Antibody Fv variants against a TF-B3 domain-containing protein

The target is a TF-B3 domain-containing protein from Acereae: MEIFSKFLTETDIKARLTVPTHALMHFNMPVGDNNVELFPRDSDGNEWRFRCYTRPNGHPKPAFTTGWLDFVRVKGLQIGDQVTFSNEDEAGVVPQYRIRATRTITLFGEQHVIDLPQQFAPNA

The starting Fv, with heavy (HC) and light (LC) chains each numbered sequentially: VH: EVQLVQSGAEVKKPGSSVKVSCKASGYTYNSLIISWVRQAPGQGLEWMGEIDATYGSTYYAQKFQGRVTITADESTSTAYMELSSLRSEDTAVYYCAREPTIELLLKLYWGQGTLVTVSS VL: NFMLTQPHSVSESPGKTVTISCTRSSGSIGRRYVQWYQQRPGSAPTTVIYRNNRRPSGVPDRFSGSIDSSSNSASLTISGLKTEDEADYYCQSSDDSGTIYVFGGGTKLTVL

Folding the sequences together gives this model.
Amino acid sequence: MEIFSKFLTETDIKARLTVPTHALMHFNMPVGDNNVELFPRDSDGNEWRFRCYTRPNGHPKPAFTTGWLDFVRVKGLQIGDQVTFSNEDEAGVVPQYRIRATRTITLFGEQHVIDLPQQFAPNA
Amino acid sequence: EVQLVQSGAEVKKPGSSVKVSCKASGYTYNSLIISWVRQAPGQGLEWMGEIDATYGSTYYAQKFQGRVTITADESTSTAYMELSSLRSEDTAVYYCAREPTIELLLKLYWGQGTLVTVSS
Amino acid sequence: NFMLTQPHSVSESPGKTVTISCTRSSGSIGRRYVQWYQQRPGSAPTTVIYRNNRRPSGVPDRFSGSIDSSSNSASLTISGLKTEDEADYYCQSSDDSGTIYVFGGGTKLTVL
């Protein structure tokens, strides 16, 4: 089940992934905590370690900070690319998160959504 | 390859403080999460805390709350752990360790350890 | 705010199989990843299992990890024991947020 999908902004490319507040209910963040660690798998089969942080006071304003810019670099993400975050095992106690990075292209007047593969080696 | 190089051994008196450094070298990602773990002679591993330098947050084990301060300097890729009000039971080897953000780099990288001896 | 309990020591003959347990005192073992570290005397720990059952490059496939939800425990299994496997072994996991780490008490493996 899709948890959220968004088109990436300049902030998302340069700093952090801003996350819709409604997504928090799917992350099992402990009560009273302002962070949770997530391990989504991408379309290449690689598992990523992200930390989702909320503000300690006021509106939560969740974001993926830790790990996110590494994902941006490795996938070569650009403003306007789309990220879709989902859970494949909703019936299970342990989430099976997926993260999909896509770009819409136009070929011969038709739109196509393509998956963005790993563009750069993690150690390059 | 990633390497963590720690500062040298120290001998300290009770009541003083110690500050151990941990420099990350080699190619690294944007994210820098450094944990500190100690091991008293003949004893097991004990997690002290971490710094998530990407977000700018620190987390400490309850046992060390109020005595430990972990900082980082991203420009030099160096983390620091300062332990205050030292006692003889703080005699230990202090390790730093770094956690990667992608499966392809996959293991916790450990520093070589720094022996801190607290004696009168 | 939980503990990971390991046996203090285990021993077994070369060529045999040993299993080291790691029992979580509260919260589900399966909700957060378990790592296993090997430490030889005088050396820093090294990772032999991460994320429950994954092996880093260079760790022989005779090392394996598993999770048992019914006993709320993780296990490190070493088959085809060799004398170089003689070391201390630690399990490690985290609290529900993933940021507070806890180590097991450690298990001394003797290969006789």

Every structure here, and every gain, loss or tie in affinity, is computed rather than measured.

The first candidate changes HC Ser31 to Tyr. The serine hydrogen bonds to target Asp70 and the backbone of target Gly67. Predicted affinity falls. The variant cannot be placed reliably on the target, but a ring is probably too bulky for a site that suits a small hydroxyl.

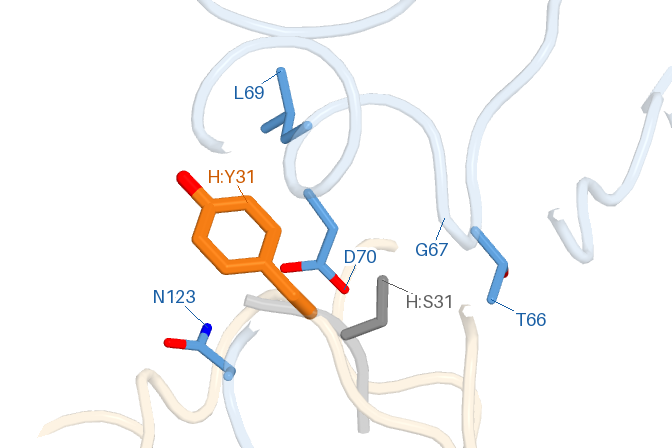
HC Ser31 (gray) to Tyr (orange), with target residues including Gly67 and Asp70 in blue. In every panel, a dashed line is a polar contact in that particular model; the description keeps to bonds found in a majority of the models.

HC Thr101 to Trp replaces a residue that rests against target Gly67, hydrogen bonds to target Asp70 and pairs backbones with target Arg49. This candidate falls below the parent in predicted affinity. Its docking is uncertain; the indole likely crowds a close approach between the chains while giving up the threonine hydroxyl.

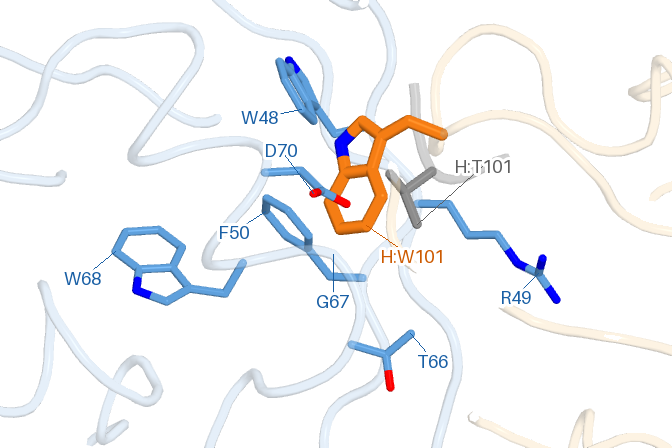
HC Thr101 to Trp, overlaid on the parent's pose, with target Arg49, Gly67 and Asp70.

HC Tyr55 to Leu removes a ring lying against target Tyr53 and Thr65. Predicted affinity holds about level, and the parent stays. Leucine touches the same two residues, suggesting that an aliphatic side chain can supply this packing.

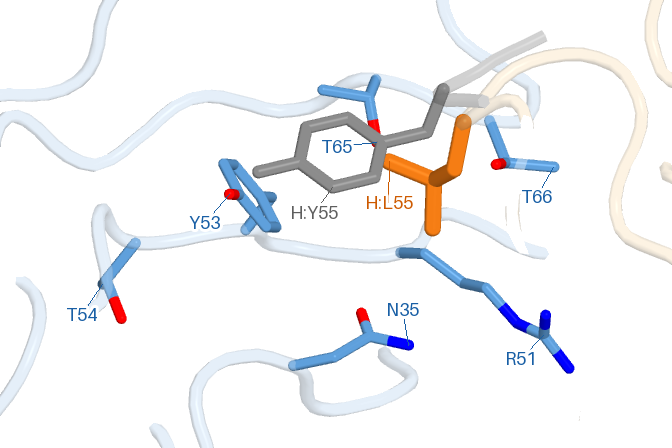
HC Tyr55 to Leu, beside target Tyr53 and Thr65.

LC Asp96 to Ser alters a contact with target Pro30. Predicted affinity rises, and this candidate becomes the parent. Serine keeps the proline contact, and shedding a negative charge near target Asp33 may be what helps. Contacts also shift elsewhere: HC Tyr55 leaves target Tyr53 and hydrogen bonds to the target backbone at Ala15 and Thr65, while HC Asp52 loses its salt bridge to target Arg51.

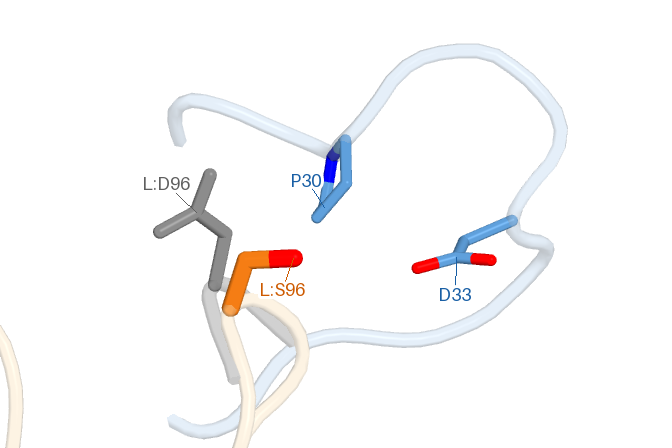
LC Asp96 to Ser, with target Pro30 and Asp33.

At the same position against target Pro30, LC Ser96 to Thr adds a methyl group. The result is a fall in predicted affinity. Threonine still touches the proline, so the contacts do not explain the difference; its branching may suit this loop less well.

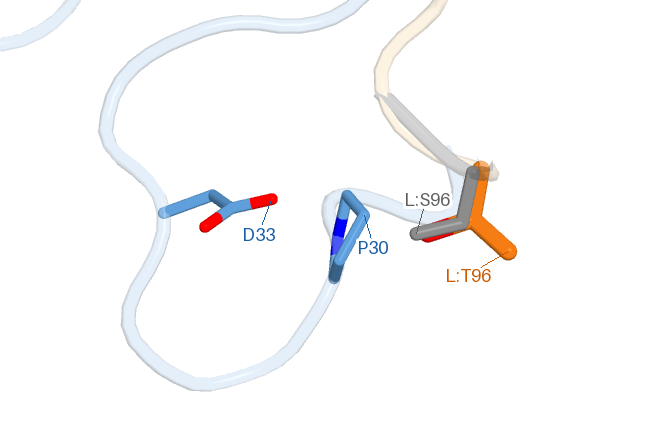
LC Ser96 to Thr, with target Pro30 and Asp33.

HC Tyr29 to Phe takes the hydroxyl off a ring that, in this parent, contacts target Asp70, Arg73, Val74 and Pro122. Predicted affinity falls sharply, and no dependable bound arrangement emerges. The hydroxyl appears to matter, although it makes no hydrogen bond to the target in the parent that would explain why.

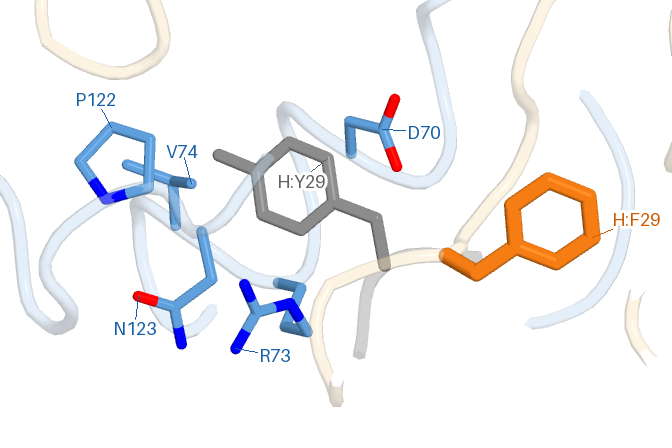
HC Tyr29 to Phe, overlaid on the parent's pose, with target Asp70, Arg73, Val74 and Pro122.

HC Thr101 to Leu puts a purely hydrocarbon side chain where threonine meets target Gly67 and bonds to target Asp70. A large fall in predicted affinity follows. The modelled complex is too uncertain to read, but as with tryptophan, added bulk and a missing hydroxyl are plausible causes.

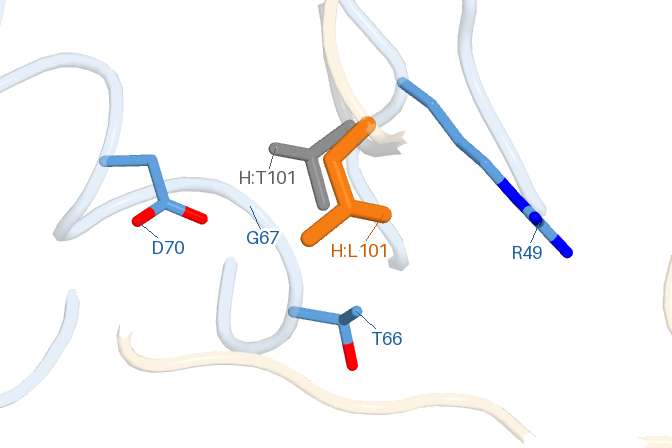
HC Thr101 to Leu, near target Arg49, Gly67 and Asp70.

LC Tyr101 to Lys exchanges a hydrogen bond partner of target Arg49 for a flexible cation. Predicted affinity rises steeply, and the replacement is carried forward. The lysine lies near target Arg51, a like charge that cannot account for the gain, and HC Tyr59 now leans on that arginine. A possible explanation is that lysine offsets the negative charge where target Glu37 and HC Glu50 come together.

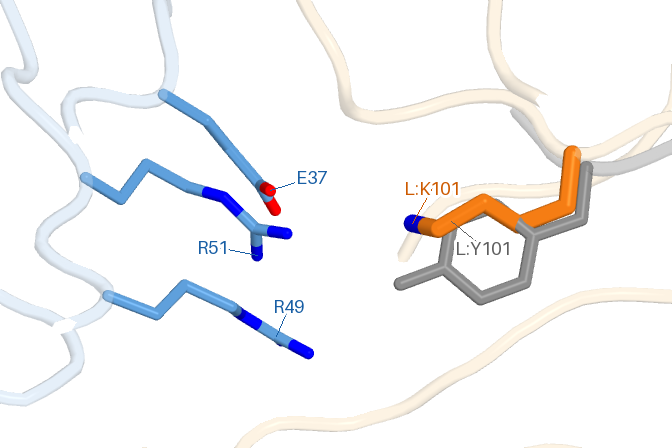
LC Tyr101 to Lys, among target Glu37, Arg49 and Arg51.

HC Leu105 to Trp enlarges a side chain that sits against target Pro122. Here predicted affinity falls. Tryptophan makes no lasting contact with the target, so it probably cannot settle into the space that leucine uses.

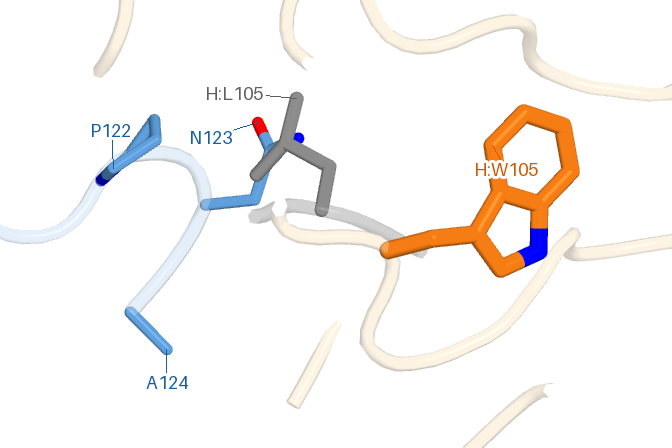
HC Leu105 to Trp, by target Pro122 and Asn123.

HC Asn30 to Phe replaces a residue that only grazes target Asp70 and Arg73. With it, predicted affinity rises, making this candidate the parent. The ring lies against target Asp70, Val74 and Pro122, and likely buries nonpolar surface on the valine and proline that the small amide leaves uncovered.

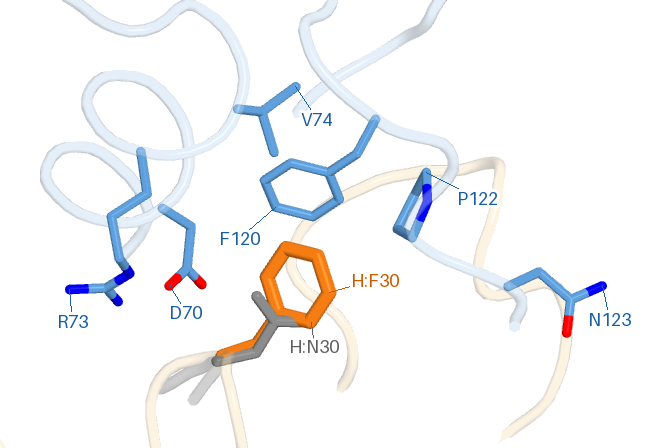
HC Asn30 to Phe, with target Asp70, Arg73, Val74 and Pro122.

HC Thr101 to Met brings a long, unbranched side chain to the threonine's site beside target Arg49, Gly67 and Asp70. Predicted affinity falls. Methionine preserves the backbone pairing and the glycine contact, and reaches target Thr66, but the hydrogen bond to target Asp70 is gone. Extra packing apparently does not repay the loss of the hydroxyl, which tryptophan and leucine also lack.

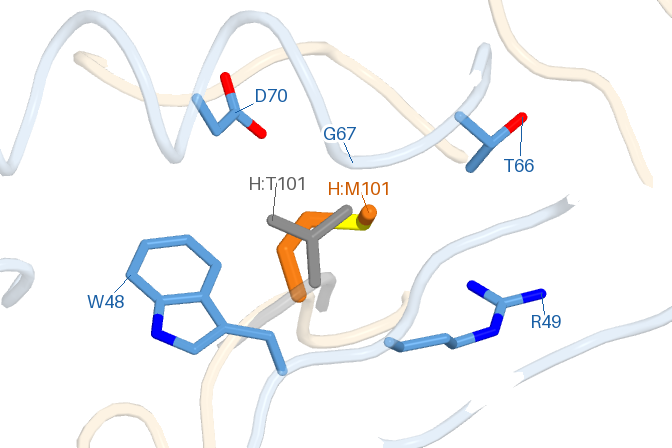
HC Thr101 to Met, with target Arg49, Thr66, Gly67 and Asp70.

HC Glu99 to Leu removes an acid that makes only marginal contact with target Arg49 in this parent. The candidate's predicted affinity falls. Leucine does pack against the arginine, while LC Tyr33 loses touch with target Val94 amid other shifts. Even loosely placed, the glutamate may balance the arginine's charge as leucine cannot.

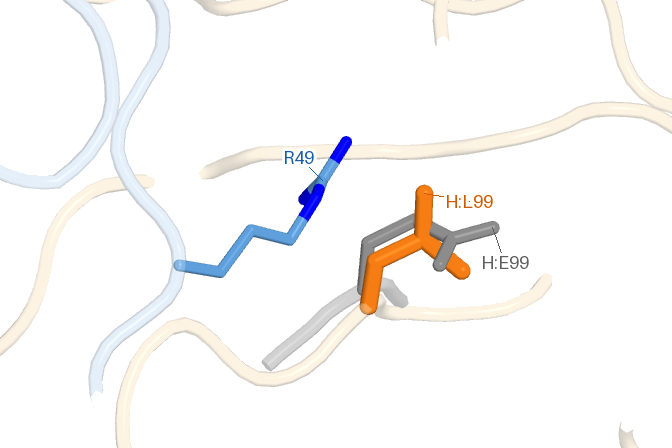
HC Glu99 to Leu, beside target Arg49.

LC Ser97 to Met lengthens a residue that touches target Pro30 and Asp33 and shares a backbone hydrogen bond with target Glu37. Predicted affinity falls relative to the parent. Those contacts survive, but LC Lys101 loses a salt bridge it makes to target Glu37 in the parent, and HC Tyr59 loses its hydrogen bond to target Asn35. These losses may outweigh new bonds from LC Thr99 to target Asn35 and Arg51.

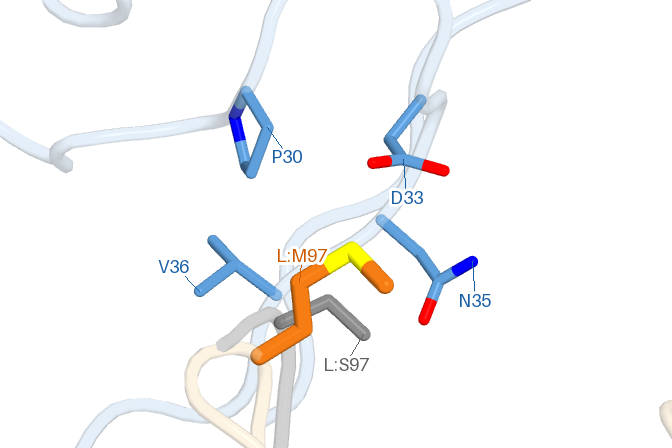
LC Ser97 to Met, near target Pro30, Asp33 and Asn35.

HC Tyr55 to Ile replaces a residue that now lies on target Thr65 and bonds to the target backbone at Ala15 and Thr65. There is a fall in predicted affinity. Isoleucine retains the packing but neither hydrogen bond. Leucine may have been tolerated because its parent lacked those bonds, though the two side chains also differ in shape.

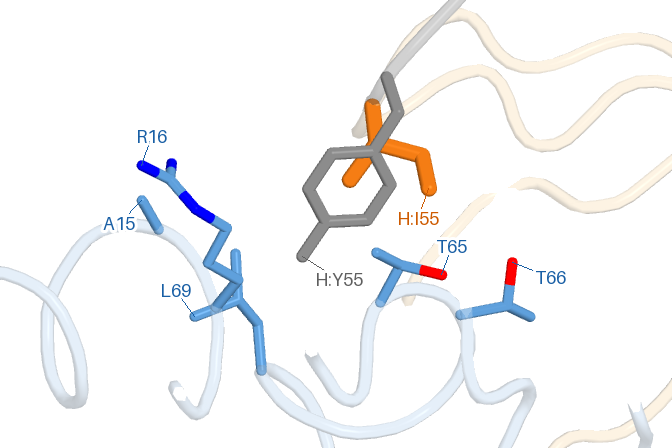
HC Tyr55 to Ile, with target Ala15, Thr65 and Thr66.

The best design overall combines LC Asp96 to Ser, LC Tyr101 to Lys and HC Asn30 to Phe, and its predicted affinity is far above that of the start: VH: EVQLVQSGAEVKKPGSSVKVSCKASGYTYFSLIISWVRQAPGQGLEWMGEIDATYGSTYYAQKFQGRVTITADESTSTAYMELSSLRSEDTAVYYCAREPTIELLLKLYWGQGTLVTVSS VL: NFMLTQPHSVSESPGKTVTISCTRSSGSIGRRYVQWYQQRPGSAPTTVIYRNNRRPSGVPDRFSGSIDSSSNSASLTISGLKTEDEADYYCQSSDSSGTIKVFGGGTKLTVL

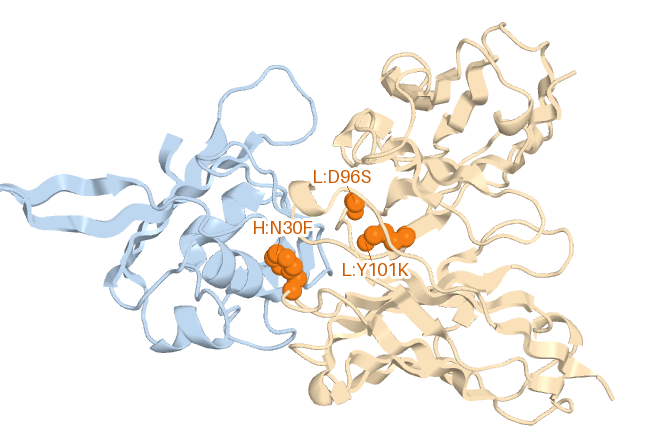
The final complex, with the target pale blue, the binder pale orange and the side chains that differ from the start as orange spheres.

Around target Asp70, the predictions favor small hydroxyl side chains at HC Ser31 and HC Thr101. The neighboring target surface of Arg73, Val74 and Pro122 takes larger groups: tyrosine at HC 29, phenylalanine at HC 30 and leucine at HC 105. HC Tyr55 is preferred where it can reach the target backbone. HC Thr101 and HC Glu103 pair with the target backbone at Arg49 and Glu47, and LC Tyr33 and LC Arg51 engage target Phe39 and Glu47, although of these only the threonine is varied here.

Near target Glu37, Arg49 and Arg51, the models favor charged partners: lysine at LC 101, which bridges to target Glu37 in the final design, and glutamate at HC 99. Beside target Pro30 and Asp33, they favor small, neutral serines at LC 96 and LC 97. They argue against added bulk at HC 31, HC 101, HC 105 and LC 97, against an acid or a branched side chain at LC 96, and against trading an established hydrogen bond or complementary charge for hydrophobic contact alone.